# A two-helix minibinder against a bacterial ester cyclase

The binder covers a β-sheet surface of a bacterial ester cyclase, where aromatic and aliphatic side chains lie among charged ones, with a glycine-rich loop alongside.

Target sequence: MTTIATEERISWQRATIEEHIRQENAKDWKKVYDTFLRDERAFYDVVPMNARYEGIRGVQDFYEMLALALPDFIITVTGEYDLPGYSWREVTLVGTHQGEFAGIAPRGRPVRFEGVVLYIFSGQEPGKIIAERAYWDNDSIFRQMKGETDAPRGGVGLTDREPIRAAIA

Starting binder, 67 residues: SEAEEVARRFRLFKSRMEDAMDEILDEEGGEEREELEKEFDKILEAMDERMEERVREVEEEERRREQ

In the starting complex, binder helix 1 runs from target R153 past E114 and V116 to Y135 and Y86. Helix 2 lies against target L83, W88 and Y81. Structures and binding changes alike are computed predictions, not measurements. Each variant is made from the current lead, initially the starting binder, and compared with it.

## E2→P, R50→T and R64→D

Introducing E2→P, R50→T and R64→D greatly decreases predicted affinity. The model cannot place this variant reliably, so its contacts are unknown. Previously, binder E2 forms a salt bridge with target R153, while R50 pairs with target E90, hydrogen-bonds to the T78 backbone and touches I164. Binder R64 has no regular partner. Threonine lacks arginine's reach and charge, but no single substitution can be blamed.

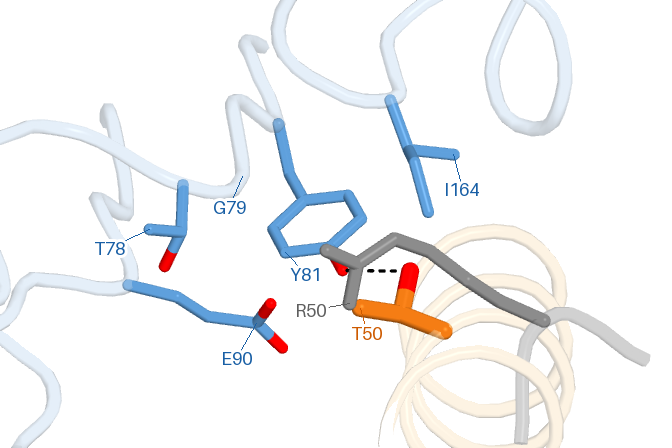
R50→T near target T78, Y81 and E90, with the old side chain gray, the new one orange and target residues blue. The close-ups each come from a single predicted structure, whose polar contacts are dashed; some don't hold up in repeat predictions, and the text doesn't count them.

## R16→A, E23→N and R64→A

The predicted effect of R16→A, E23→N and R64→A is neutral. Binder A16 keeps arginine's contact with target Y135 and adds V116. N23 replaces the salt bridge to target R133 with a hydrogen bond, and position 64 stays out of contact. These charges seem dispensable, though gains and losses could be cancelling.

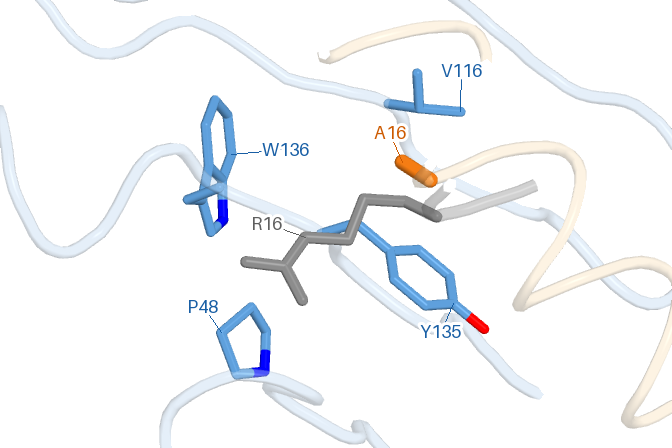
R16→A beside target V116, Y135 and W136.

## F13→I, R16→V and E61→Y

For F13→I, R16→V and E61→Y, the predicted verdict is unfavorable. Binder position 13 keeps target G115 and V116 but trades E90 and E114 for L158. V16 still meets target Y135, and position 61 has no lasting contact. The binder moves, separating its L12 from target D137 and its M17 from V116. Two new β-branched residues may suit helix 1 poorly, though their effects are not separated.

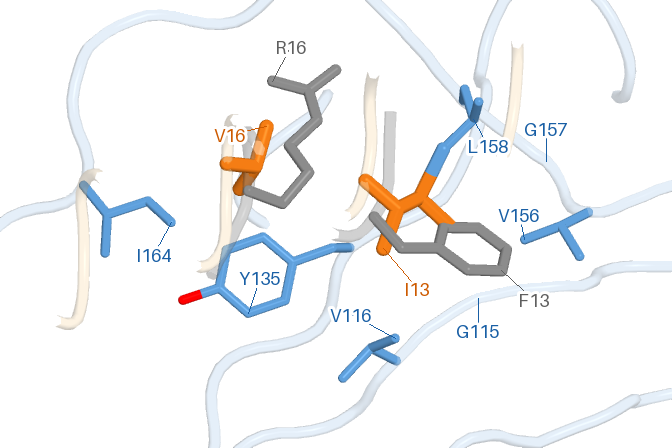
F13→I and R16→V near target G115, V116, Y135 and L158.

## E2→A

With E2→A, predicted affinity stays about level. The binder exchanges its salt bridge to target R153 for a nonpolar contact with V156, suggesting that this ion pair at the helix tip is replaceable.

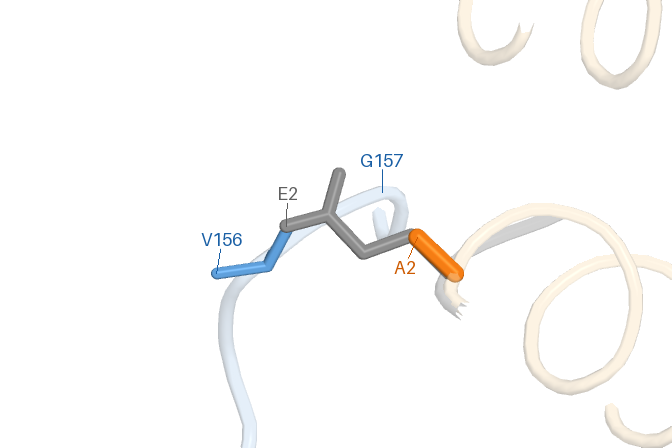
E2→A near target V156 and G157, with the old binder laid onto the new pose.

## R16→L

Introducing R16→L increases predicted affinity. Arginine rests only against target Y135, whereas leucine also reaches G115, V116 and W136. As the binder resettles, its E23 meets target Y135, while its L12 leaves D137 and its F13 leaves V116. Leucine favors helices and probably fills this largely nonpolar patch better than charged arginine or the smaller alanine and valine. This variant becomes the current lead.

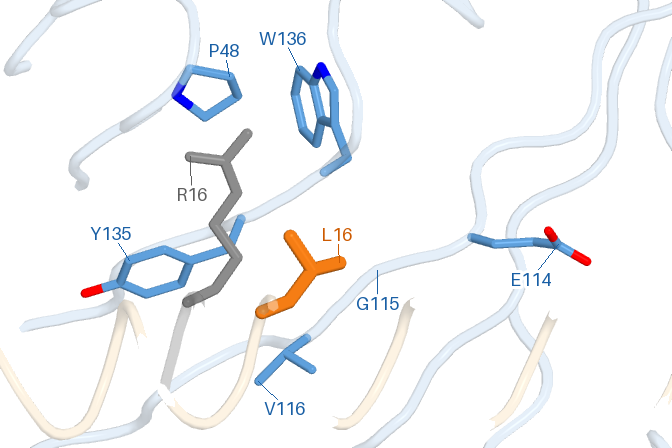
R16→L among target G115, V116, Y135 and W136.

## F40→H

F40→H has an unfavorable effect on predicted binding. Binder F40 lies against target L83 and W88, and histidine replaces that packing with a hydrogen bond to W88. The binder repositions, gaining salt bridges to target D137 but losing the one from its R9 to E114. A polar ring seems a poor exchange for the hydrophobic contact.

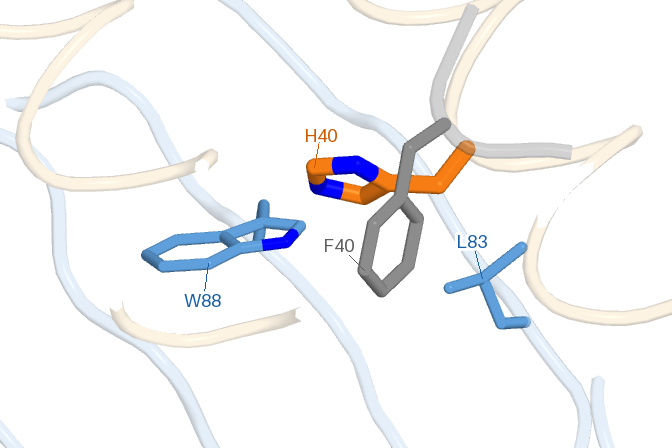
F40→H beside target L83 and W88.

## M47→V

The predicted verdict on M47→V is strongly unfavorable. Valine still touches target Y81, as methionine does, but the binder shifts and its L16 loses target G115, V116 and W136. Methionine's length may hold the helices in a position that short, branched valine cannot maintain.

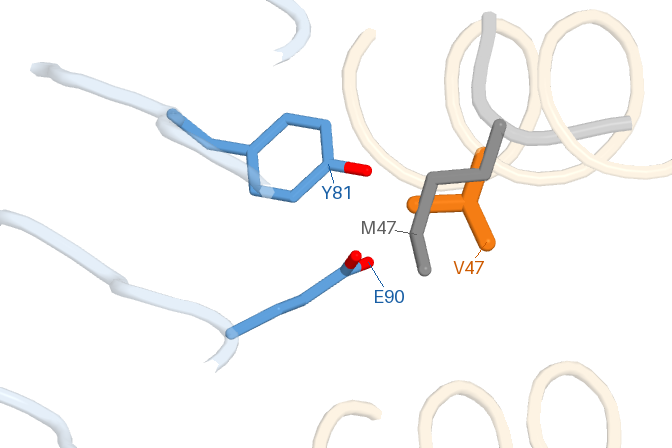
M47→V near target Y81 and E90.

## I24→V

With I24→V, predicted affinity falls below the current lead's. Both side chains touch target Y86, W88 and L118. Elsewhere, binder E23 loses a hydrogen bond to target Y135 and binder I43 leaves L83, while binder E28 gains a hydrogen bond to Y86. These mixed changes do not clearly explain the decline.

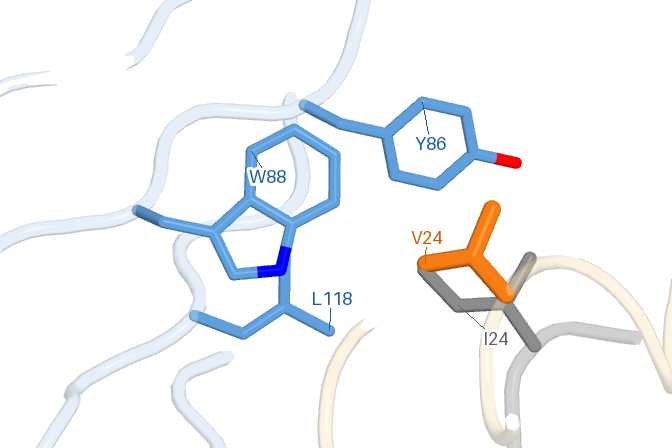
I24→V beside target Y86, W88 and L118.

## M17→F

Introducing M17→F sharply decreases predicted affinity. Methionine fits among target Y81, W88 and V116, and phenylalanine keeps only the aromatic partners. The binder is displaced, and its M21 loses target W88. A rigid ring probably cannot follow the space that flexible methionine occupies.

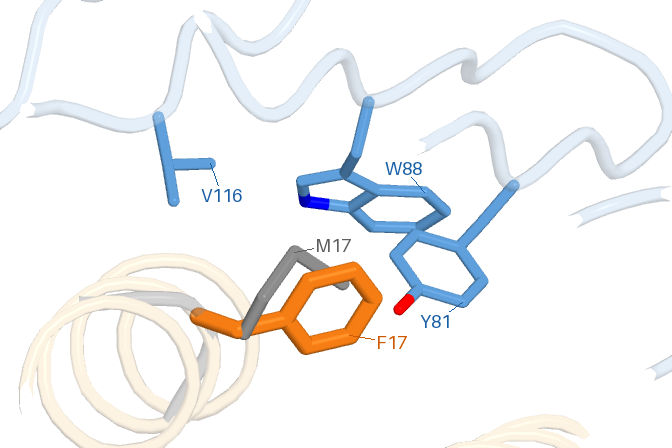
M17→F among target Y81, W88 and V116.

## F40→L

The predicted effect of F40→L is unfavorable. Leucine retains target W88 but loses L83, and in the altered placement binder E23 no longer rests against target Y135. Hydrophobicity alone appears insufficient, since phenylalanine spans L83 and W88 and the smaller leucine does not.

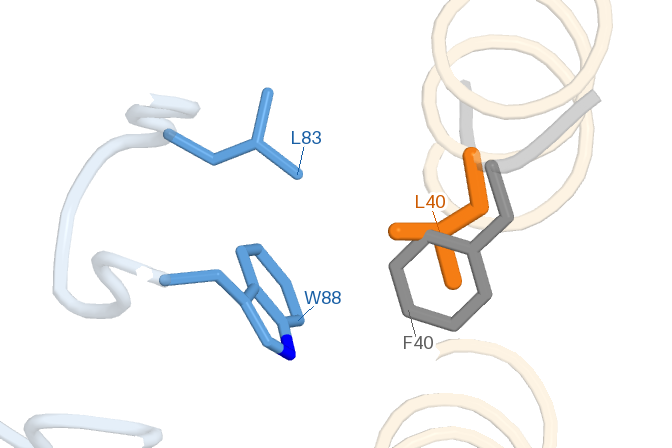
F40→L beside target L83 and W88.

## F13→L, A20→S and I24→V

For F13→L, A20→S and I24→V together, the predicted verdict is favorable. Binder L13 keeps target E90 and G115, gives up E114, and gains V116 and V156. Binder F10 also reaches V156. S20 preserves alanine's contact with target Y135, and its hydroxyl adds a hydrogen bond to W88. V24 keeps target Y86 but loses W88 and L118.

I24→V alone is unfavorable, so the gain presumably comes from the other substitutions or from the combination. All three carry forward in the current lead.

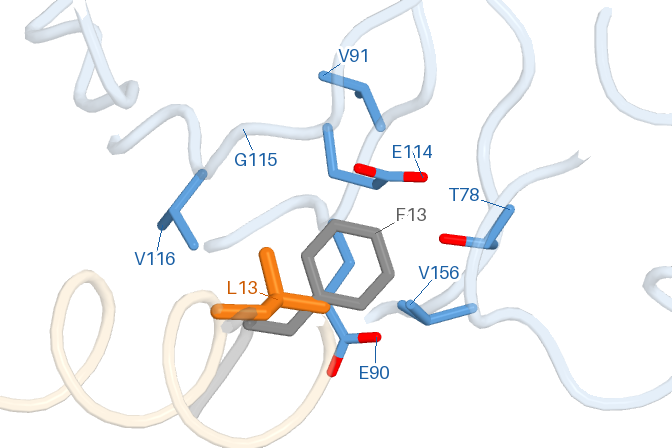
F13→L near target E90, G115, V116 and V156.

## L13→M

With L13→M, predicted affinity is essentially retained. Methionine keeps target E90, G115 and V116, and exchanges V156 for E114 and L158. Binder F10 leaves target V156, and binder R9 loses a hydrogen bond to the G154 backbone. Either aliphatic shape seems acceptable, and L13 stays.

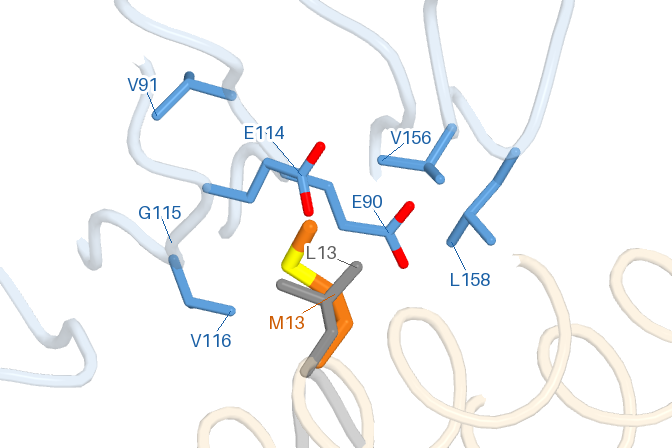
L13→M near target E114, V116, V156 and L158.

## A46→I

Introducing A46→I leaves predicted affinity about unchanged. Both residues only graze target Y81, so the extra bulk appears to find little to cover. Binder R9 again loses its bond to the target G154 backbone, at no evident cost.

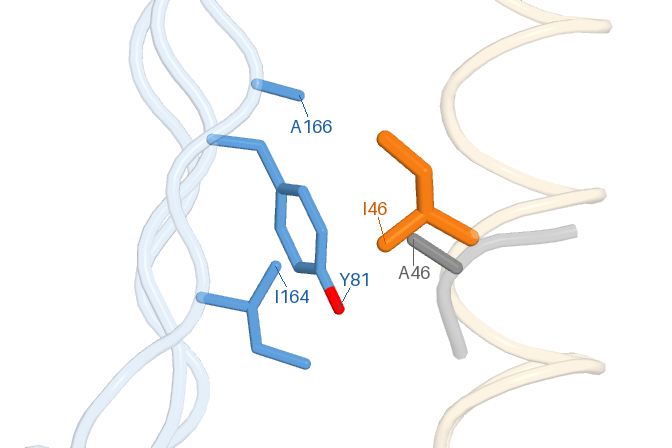
A46→I near target Y81, I164 and A166.

## D19→Q

D19→Q has a favorable effect on predicted binding. Both side chains lie against target Y135, and the gains appear elsewhere. Binder S20 now hydrogen-bonds to Y135, while binder R54 touches target V156 and bonds to the L158 backbone. Glutamine is uncharged and suits a helix better than aspartate, which may help seat this segment against the ring. This variant becomes the current lead.

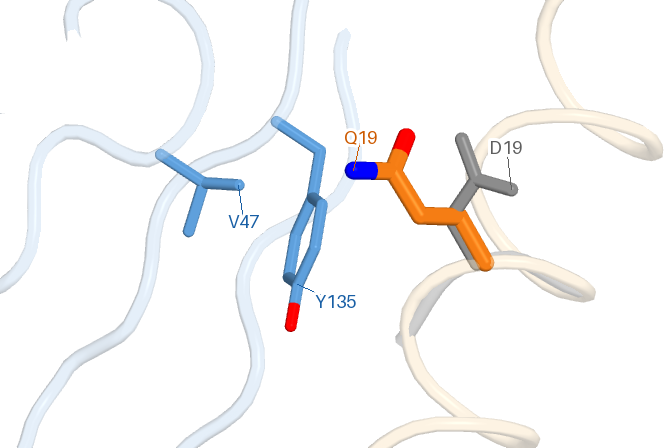
D19→Q near target V47 and Y135.

## Q19→A, E23→T and E28→I

The predicted verdict on Q19→A, E23→T and E28→I is unfavorable. Binder A19 still touches target Y135. T23 keeps a hydrogen bond to that tyrosine but loses the salt bridge to target R133. In the binder's loop, I28 only brushes target Y86, to which glutamate hydrogen-bonds. The lost polar links may matter together, although the earlier neutral variant with N23 also lacks the salt bridge.

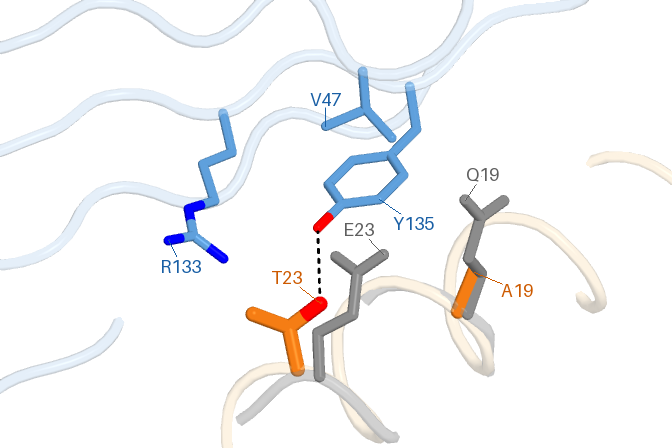
E23→T and Q19→A near target V47, R133 and Y135.

## L13→I

With L13→I, predicted affinity holds about steady. Isoleucine keeps target E90, E114 and G115 but loses V156, and binder R54 lets go of target V156 and L158. The tolerance here suggests that isoleucine alone need not explain the earlier decline with F13→I, although the surrounding sequence differs. L13 stays.

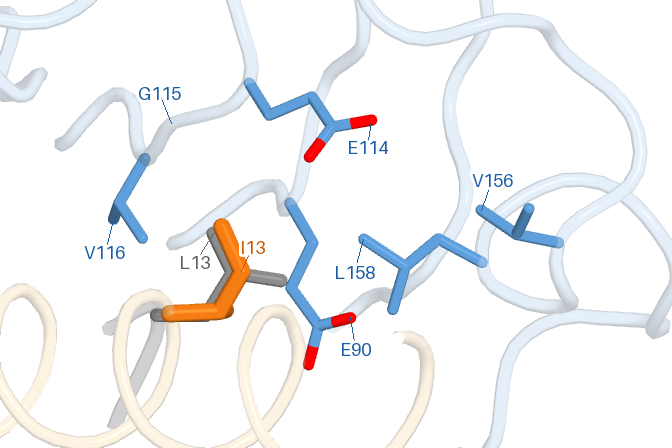
L13→I near target E90, E114, G115 and V156.

## R50→Y

Introducing R50→Y decreases predicted affinity. Binder R50 forms a salt bridge with target E90 and hydrogen-bonds to Y81 and the T78 backbone, whereas tyrosine finds no consistent partner. The binder moves, losing its bonds from R9 to the target R153 backbone and from S20 to Y135. The site appears to need a long, positively charged donor, which also fits the earlier result with threonine.

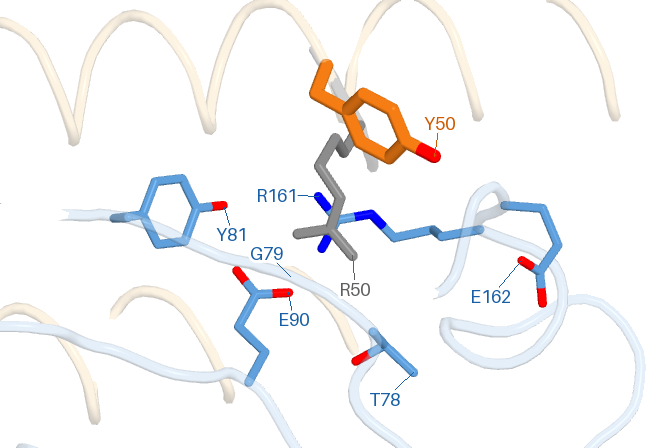
R50→Y near target T78, Y81 and E90.

## F40→Y

The predicted effect of F40→Y is strongly unfavorable. Tyrosine touches target L83 and W88 just as phenylalanine does, while binder S20 loses its bond to target Y135 and binder R54 leaves V156. The local contacts do not explain so large a drop. The added hydroxyl may be crowded or buried without a partner.

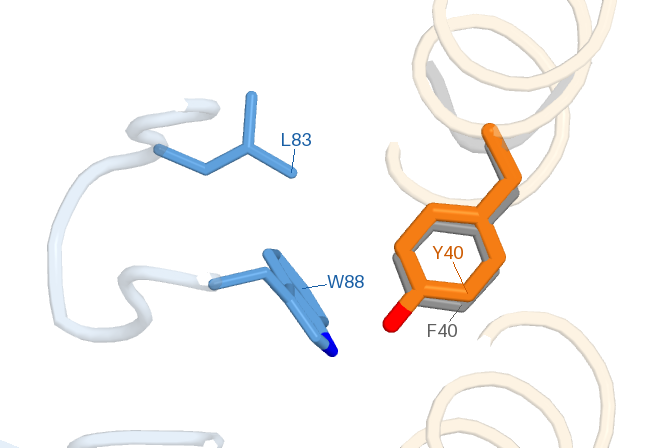
F40→Y beside target L83 and W88.

## The resulting design

The best design carries F13→L, R16→L, D19→Q, A20→S and I24→V. Its interface is modelled with confidence, and its predicted binding is far better than the starting binder's.

Final binder: SEAEEVARRFRLLKSLMEQSMDEVLDEEGGEEREELEKEFDKILEAMDERMEERVREVEEEERRREQ

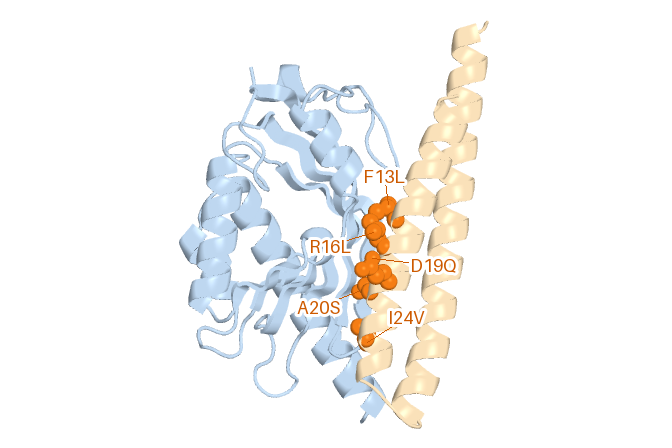
The final complex, with the target pale blue, the binder pale orange and the side chains that differ from the start as orange spheres.

## What this target wants from a binder

The predictions favor closely fitted hydrophobic side chains over the sheet. These are binder L16 against target V116, Y135 and W136, flexible M17 among Y81, W88 and V116, long M47 at Y81, and F40 across L83 and W88. Binder position 13 accepts leucine, methionine or isoleucine about equally.

Around these, the predictions favor binder R50 paired with target E90, and uncharged Q19 beside target Y135. Binder S20 hydrogen-bonds to target W88 and Y135, though its benefit is seen only in combination. Binder E23 and E28 may be worth keeping for their polar links to target R133 and Y86. In the final model, binder R9 and R54 bond to the backbone of the target's glycine-rich loop, but neither is tested by substitution.

The predictions argue against phenylalanine at binder position 17, valine at 47, tyrosine at 50, and histidine, leucine or tyrosine at 40. Valine at 24 is disfavored alone and carried forward only alongside L13 and S20. The substitutions E2→A and A46→I offer no predicted gain.